# Tuning a minibinder against a cupin protein

The target was an (S)-ureidoglycine aminohydrolase cupin domain-containing protein from Pseudomonadota.

Target sequence: MNPSTVLRLISTPDTADANASEDYFLAPEKLITGNPKQTLWMHYTDPTRQYVVGLWRSEPGKWRVRYTEEEYCRMLEGVSVITDEAGHAVTVRAGDEFVVPRGFVGTWEVVETSTKRFVIYEKTPG

Starting binder sequence: DGWIDEYYIMDGYLFLLKKNEKIKILEFYELDDKGEPVDLAQAVVEFERDENGKVVIKKLYKNGDATPQKLLYLKDILKKQ

Folding the sequences together gives this model.
Amino acid sequence: MNPSTVLRLISTPDTADANASEDYFLAPEKLITGNPKQTLWMHYTDPTRQYVVGLWRSEPGKWRVRYTEEEYCRMLEGVSVITDEAGHAVTVRAGDEFVVPRGFVGTWEVVETSTKRFVIYEKTPG
Amino acid sequence: DGWIDEYYIMDGYLFLLKKNEKIKILEFYELDDKGEPVDLAQAVVEFERDENGKVVIKKLYKNGDATPQKLLYLKDILKKQ
């Protein structure tokens, strides 16, 4: 799409959607509990690949995270708990909005199958 | 045991292709400040090519650090294989 156009977003996590990734699993080294199947939808990616808008869904599980990106999130479904290295936990549910800033280190636990709208900024390395 | 290792460095990332006659595995690593791979692969893809030369993904594992941008780099490398 060469000229800029306003894009409407669909917040339904439909695996038949052409934007749906293949389902994937987390590396065993990052897992704490479970073996959640996850799916990613990239609804918009800017030409530099630094700005991505999409959906993400995960089955229950818990894993370690280290954020190299800035991420805005809005929970659409489910219950998750995000905990930092000091043990401060934030519980997020459908309707909640939050930001995970670049440099965050901790754990993400999906308690009930979770779907989120995300907006990510990640500077291209080098 | 018939395994061949090839590597590619692109934009501060290391891609390690491991292959034999039956299986191809692409590992994707972030590099640290010293230019060494971080201990955990960002993604591991087991793939093969079909009769028409198209990449067919058999298994995909991501660590929790694999972002959409990193996955797009992975897809670019897979297209070249």
């Amino acid at each position: 799409m060469n000229p800029s156009t306003v894009l409407r977003l669909i917040s339904t996590p439909d695996t038949a959607d052409a934007n749906a990734s293949e389902d994937y699993f987390l590396a065993p080294e990052k897992l704490i509990t479970g073996n959640p199947k996850q799916t990613l939808w990239m609804h918009y990616t800017d030409p530099t690949r630094q700005y991505v808008v999409g959906l993400w869904r995960s089955e229950p599980g818990k894993w370690r995270v280290r954020y190299t990106e800035e991420e805005y999130c809005r929970m659409l479904e489910g219950v998750s708990v995000i905990t930092d290295e000091a043990g401060h936990a934030v519980t997020v549910r459908a309707g909640d909005e939050f930001v995970v800033p670049r440099g965050f280190v901790g754990t993400w636990e999906v308690v009930e199958t979770s779907t989120k709208r995300f907006v990510i900024y990640e500077k291209t390395p080098g | 045991d018939g395994w061949i290792d090839e590597y590619y460095i692109m934009d501060g990332y290391l891609f390690l292709l491991k292959k034999n006659e039956k299986i191809k595995i692409l590992e994707f690593y972030e590099l640290d400040d010293k230019g060494e791979p971080v201990d955990l692969a960002q993604a591991v893809v087991e793939f093969e090519r079909d009769e028409n030369g198209k990449v067919v993904i058999k298994k995909l594992y991501k660590n929790g650090d694999a972002t959409p941008q990193k996955l797009l780099y992975l897809k670019d490398i897979l297209k070249k294989q």

All structures and binding effects described here were computed predictions rather than laboratory measurements.

## Round 1: Lys59

The first change was lysine 59 to isoleucine, in the binder's fifth strand, where the lysine had no steady target contact. The variant ranked far worse, and the starting design remained the parent sequence. The model could not place the variant on the target with confidence, so no contacts were available to explain the drop.

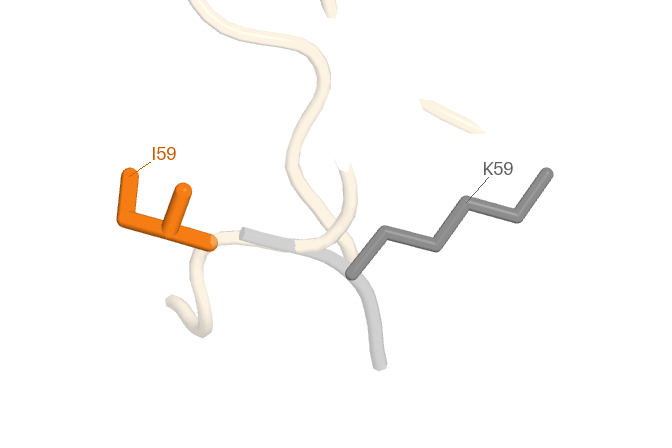
Lysine 59 to isoleucine, overlaid on the earlier pose, with the old side chain gray and the new one orange; target residues, blue in these close-ups, were too distant to draw. Only one of the repeated predictions is pictured each time, with dashes for its possible hydrogen bonds; a bond that most other predictions lack is treated as absent in the text.

## Round 2: Lys22, Leu40 and Gly64

Three loop changes came together: lysine 22 to glutamate, leucine 40 to aspartate and glycine 64 to proline. The lysine had no lasting target contact, the leucine lay against target Glu29 and Lys30, and the glycine grazed target Leu26, Lys30 and Trp63.

The calculation strongly favored the combination, which became the parent sequence. Pro64 packed against the residues glycine had only brushed, Glu22 found no steady partner, and Asp40 sat near the like charge of target Glu29. Proline plausibly added nonpolar contact and stiffened the loop, but its contribution was not isolated.

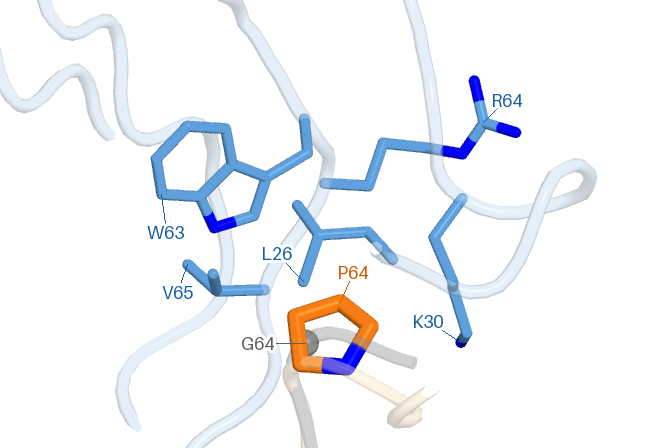
Glycine 64 to proline, with target Leu26, Lys30 and Trp63.

## Round 3: Lys62 and Leu72

This round paired lysine 62 to glutamine with leucine 72 to phenylalanine. Lys62, in the fifth strand, rested on target Tyr24 and made backbone hydrogen bonds with target Phe25 and Ala27. Leu72, in the first helix, touched target Met42 and Thr45.

The pair ranked worse and was dropped. Gln62 kept the lysine's contacts and added a hydrogen bond to target Tyr24, while Phe72 lay against target Ser21, Leu40 and Met42. Either the lost positive charge or the added bulk could have been responsible.

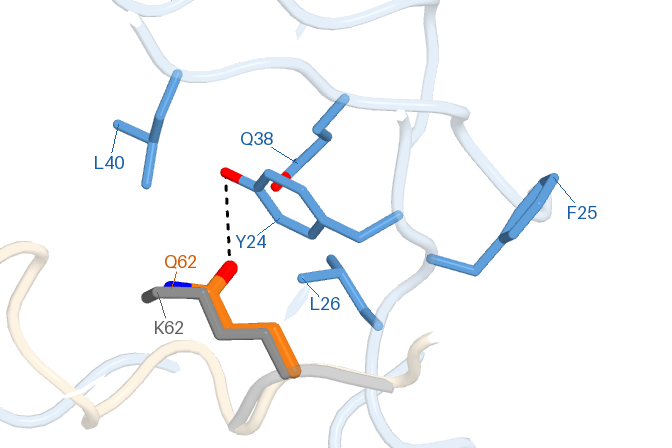
Lysine 62 to glutamine, with target Tyr24, Phe25 and Leu40.

## Round 4: Tyr13

Tyrosine 13 to tryptophan enlarged a second-strand residue that had no consistent target contact in the parent sequence. The ranking hardly moved, and tyrosine stayed. Trp13 reached target Pro125, but a contact so near the end of the target chain may have been worth little.

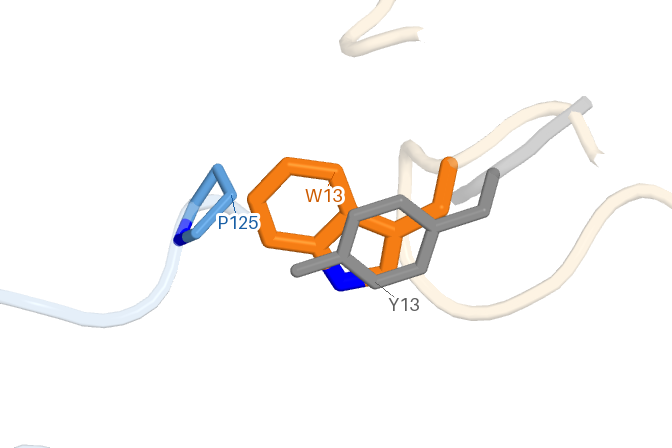
Tyrosine 13 to tryptophan, with target Pro125.

## Round 5: Lys62 and Asp65

Lysine 62 to tryptophan, beside target Tyr24, was combined with aspartate 65 to glutamate in the following loop. Asp65 had formed a salt bridge with target Lys30 and leaned on target Arg66, hydrogen bonding to its backbone.

Together they were predicted to destabilize the complex greatly, and neither was kept. Trp62 preserved the strand pairing. Glu65 formed salt bridges with target Lys30 and Arg66 but lost the bond to the latter's backbone. The extra charge pairing apparently could not offset a poorer loop fit, the loss of lysine, or both.

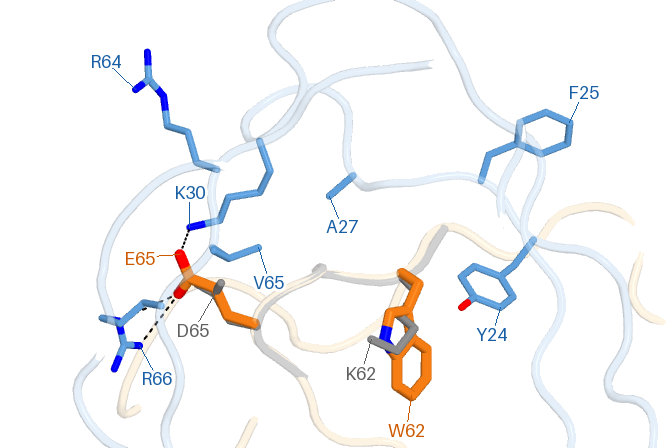
Lysine 62 to tryptophan and aspartate 65 to glutamate, with target Tyr24, Phe25, Lys30 and Arg66.

## Round 6: Asp65

Aspartate 65 to asparagine removed the charge that paired with target Lys30 while keeping nearly the same shape. The variant ranked better and became the parent sequence.

Asn65 retained the hydrogen bond to the backbone of target Arg66 and nestled against target Val65 and Arg66. Meanwhile, binder Asp40 took up a salt bridge with target Lys30. A charge at position 65 was probably dispensable because other binder acids could serve that lysine.

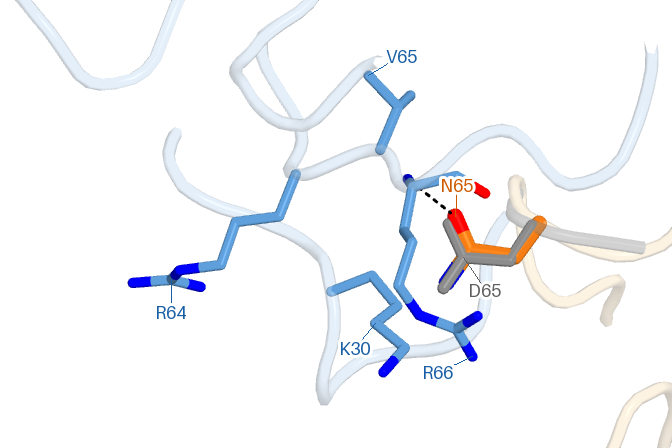
Aspartate 65 to asparagine, with target Lys30, Val65 and Arg66.

## Round 7: Leu60

Next came leucine 60 to proline, in the fifth strand. The leucine had touched target Tyr24 and paired its backbone with target Phe25. By the model, this variant was far less likely to bind, and it was discarded.

Pro60 only skimmed those residues, and the backbone hydrogen bond disappeared. Proline lacks an amide hydrogen and fits strands poorly, which likely disrupted the pairing.

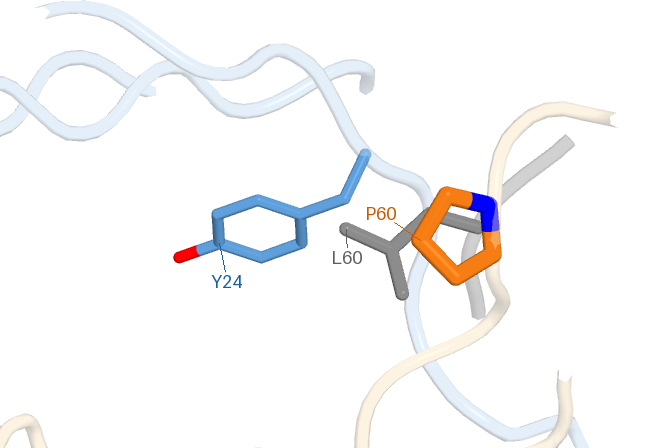
Leucine 60 to proline, with target Tyr24.

## Round 8: Lys62

Lysine 62 to glutamate reversed the charge of the side chain lying on target Tyr24. The calculation strongly disfavored it, so lysine remained. No reliable bound arrangement emerged. Repulsion from the target's acidic Glu22 and Asp23 was one possibility, though there were no contacts to confirm it.

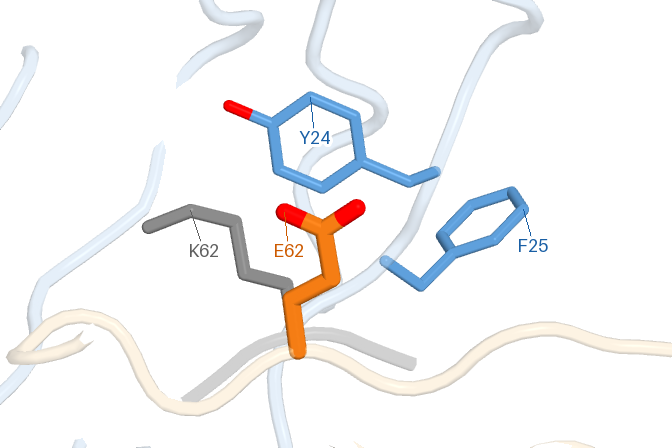
Lysine 62 to glutamate, with target Tyr24 and Phe25.

## Round 9: Val38, Asp39 and Thr67

The changes, all in loops, were valine 38 to asparagine, aspartate 39 to glutamine and threonine 67 to histidine. Val38 had grazed target Arg66, and Asp39 had formed salt bridges with target Lys30 and Arg66. Thr67 had touched target Glu69 and hydrogen bonded to target Glu122.

The set ranked far worse and was not carried forward. Asn38 had no steady partner, and Gln39 offered only a hydrogen bond to target Arg66. His67 reached target Val52 and Ile120 but lost the bond to Glu122. The missing polar interactions probably mattered, although the blame could not be apportioned.

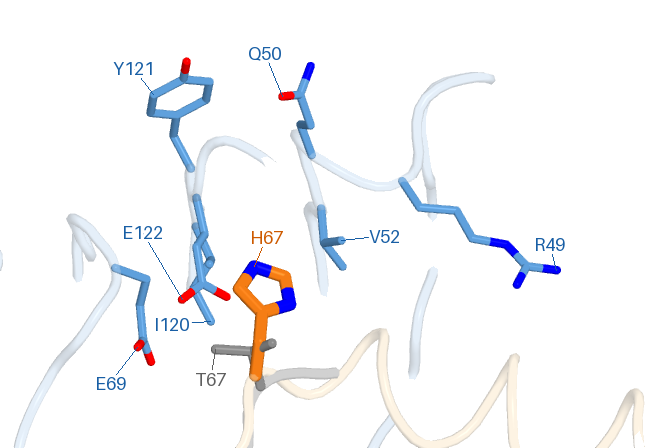
Threonine 67 to histidine, with target Val52, Glu69, Ile120 and Glu122.

## Round 10: Lys62 and Asn65

Lysine 62 to arginine accompanied asparagine 65 to histidine. The lysine had rested on target Tyr24, and the asparagine had bonded to the backbone of target Arg66. The pair was expected to hurt binding, and the parent sequence stood.

Arg62 kept the positive charge and strand pairing, adding a hydrogen bond to target Tyr24. His65 touched target Lys30, Val65 and Arg66 without the backbone bond. Glu65 had lost that bond too, suggesting that it mattered, though both variants also altered position 62.

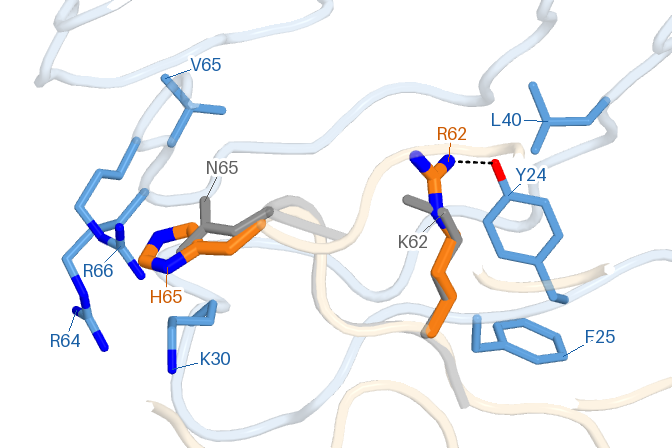
Lysine 62 to arginine and asparagine 65 to histidine, with target Tyr24, Lys30, Val65 and Arg66.

## Round 11: Pro64

Proline 64 to histidine replaced the loop residue seated against target Leu26, Lys30 and Trp63. A large destabilization was predicted, and proline was retained. His64 contacted target Val65 and Tyr67 instead. Its departure from the original patch suggested that proline's compact, rigid ring suited that surface.

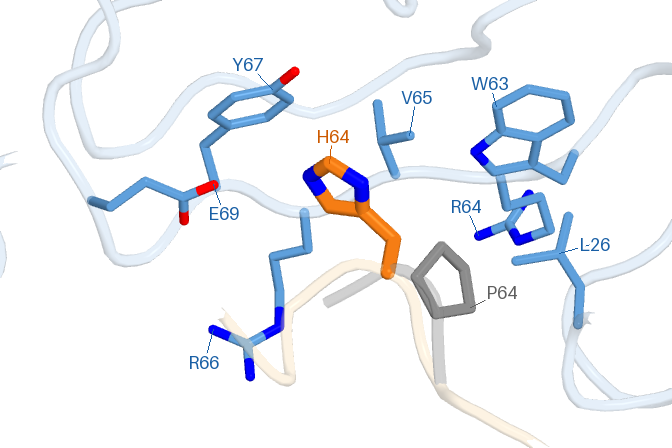
Proline 64 to histidine, with target Leu26, Trp63, Val65 and Tyr67.

## Round 12: Thr67

Threonine 67 to lysine put a positive charge where threonine had touched target Glu69 and hydrogen bonded to target Glu122. The variant ranked worse and was set aside.

Lys67 did form a salt bridge with target Glu122, plus a hydrogen bond to target Thr68. However, binder Ile57 lost contact with target Glu22, as did binder Leu72 with target Arg49. The long side chain may have fitted poorly just ahead of the helix.

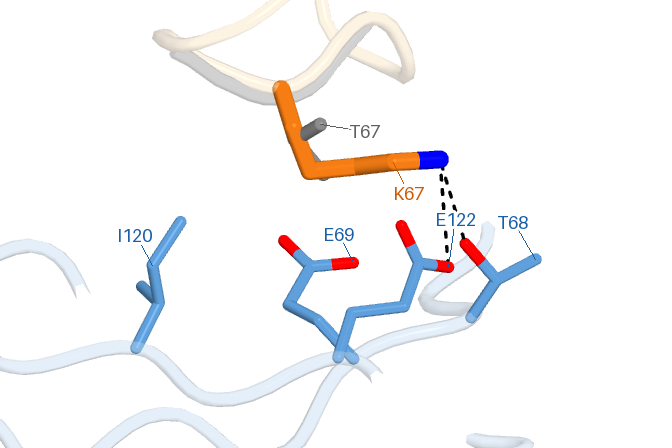
Threonine 67 to lysine, with target Thr68, Glu69 and Glu122.

## Round 13: Thr67

Threonine 67 to serine trimmed a methyl group from the same residue beside target Glu69 and Glu122. The calculation had no clear preference, so threonine stayed. Ser67 lost the packing but kept the hydrogen bond to target Glu122, suggesting that a small side chain bearing a hydroxyl was the main requirement.

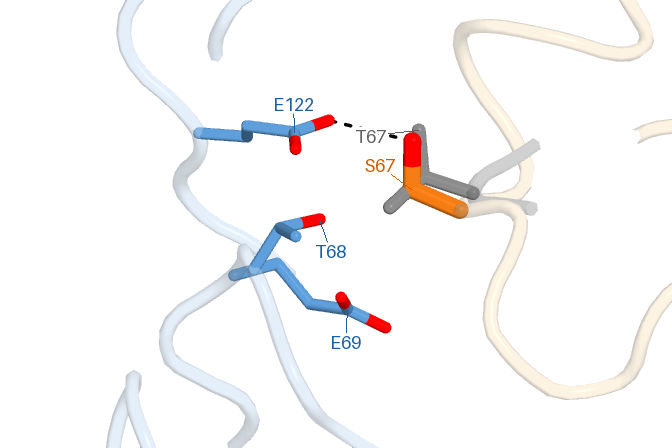
Threonine 67 to serine, with target Thr68, Glu69 and Glu122.

## Round 14: Tyr61 and Gln69

Tyrosine 61 to alanine, in the fifth strand, came with glutamine 69 to asparagine, in the first helix. Tyr61 had packed against target Phe25, and Gln69 against target Arg49 and Val52.

The pair was heavily disfavored by the calculation and left behind. Ala61 made only glancing contact, whereas Asn69 kept its neighbors and bonded to the backbone of target Arg49. Lost aromatic packing seemed the likelier cause, but neither change was tested alone.

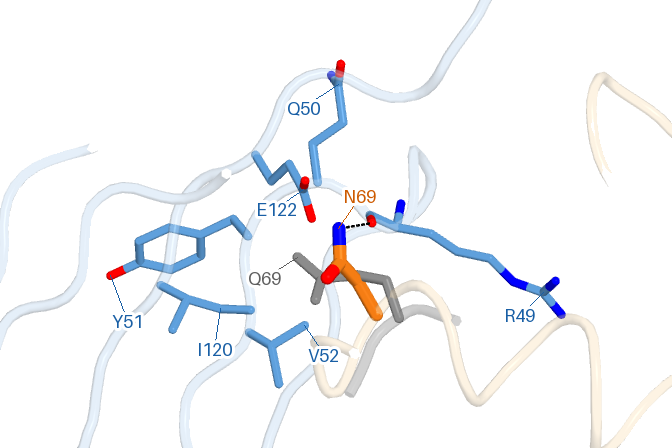
Glutamine 69 to asparagine, with target Arg49, Gln50 and Val52.

## Round 15: Asp39 and Lys62

This round joined aspartate 39 to proline with lysine 62 to glycine. The aspartate had paired with target Lys30 and Arg66, while the lysine had engaged target Tyr24, Phe25 and Ala27. The model rated binding far less likely, and both changes were rejected.

Pro39 had no lasting target contact, and Gly62 held only the backbone bond to target Phe25. Lost salt bridges and a looser strand could each have contributed.

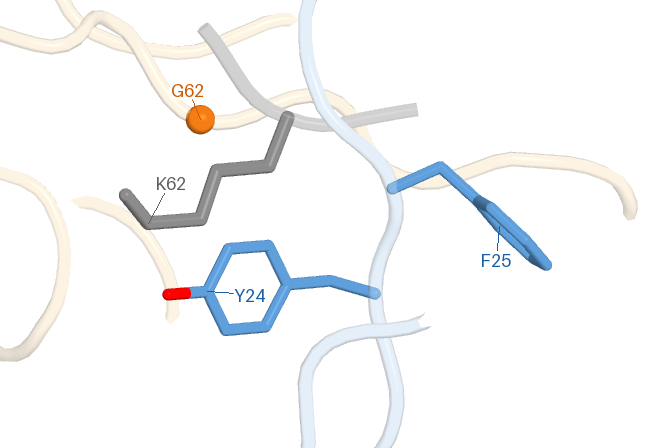
Lysine 62 to glycine, with target Tyr24 and Phe25.

## Round 16: Lys62

Lysine 62 to tyrosine placed an aromatic ring where lysine had met target Tyr24. It ranked worse, leaving the parent sequence unchanged. Tyr62 kept the same packing partner and backbone bonds, although binder Ile57 slipped off target Glu22. Alongside glutamate's larger penalty, this suggested that lysine's charge contributed.

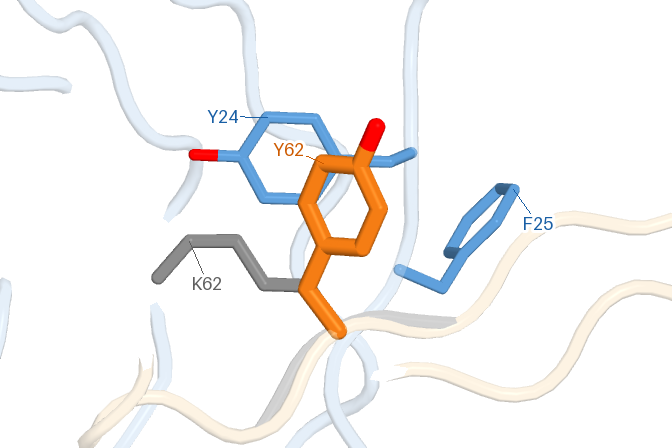
Lysine 62 to tyrosine, with target Tyr24 and Phe25.

## Round 17: Met10 and Phe47

Methionine 10 to glutamate and phenylalanine 47 to tyrosine altered the first and fourth strands, at positions without steady target contacts. The pair was predicted to stabilize the complex, and both changes were kept.

Neither new residue engaged the target, and binder Asn63 lost contact with target Lys30, so the contacts did not explain the gain. An effect on the binder's own fold was possible.

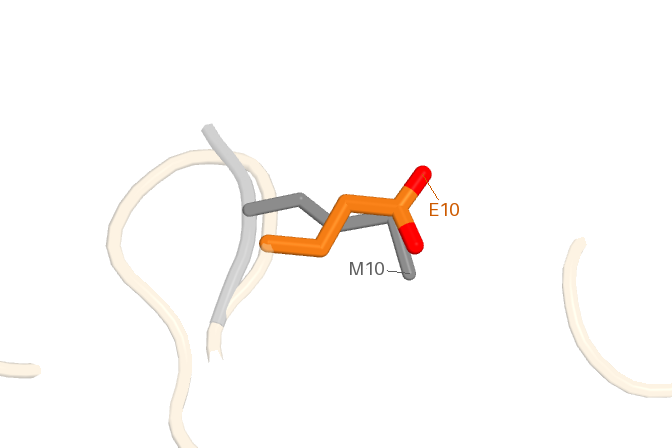
Methionine 10 to glutamate, with no target residue near enough to draw.

## The resulting design

The best design came from round 17 and ranked far better than the start. It carried methionine 10 to glutamate, lysine 22 to glutamate, leucine 40 to aspartate, phenylalanine 47 to tyrosine, glycine 64 to proline and aspartate 65 to asparagine. Its interface was predicted with confidence.

Final binder sequence: DGWIDEYYIEDGYLFLLKKNEEIKILEFYELDDKGEPVDDAQAVVEYERDENGKVVIKKLYKNPNATPQKLLYLKDILKKQ

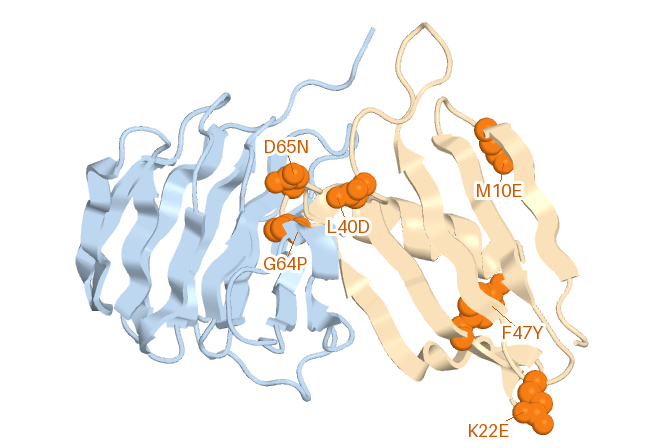
The final complex, with the target pale blue, the binder pale orange and side chains that differ from the start as orange spheres.

## What this target wants from a binder

The predictions favored a binder strand at positions 60 to 62 paired with the backbone of target Phe25 and Ala27. That meant a strand-friendly leucine at 60, probably an aromatic ring at 61, and lysine at 62. Every variant replacing that lysine ranked lower, although only glutamate and tyrosine were tested alone.

In the following loop, the model preferred proline at 64 against target Leu26 and Trp63, neutral asparagine at 65 bonding to the backbone of target Arg66, and threonine or serine at 67 for target Glu122. Binder Asp39 met target Lys30 and Arg66, with binder Asp40 also serving that lysine. In the modelled helix, Pro68 and Leu72 covered the nonpolar surface around target Met42, while Gln69 and Asp76 engaged target Arg49, though none of these helix positions was tested individually.

The calculations argued against proline at 60, negative charge at 62, histidine at 64, long or bulky residues at 67, and probably the loss of Asp39. Added salt bridges did not guarantee a better ranking, and even Lys59, with no steady contact at the start, could not be assumed free to change.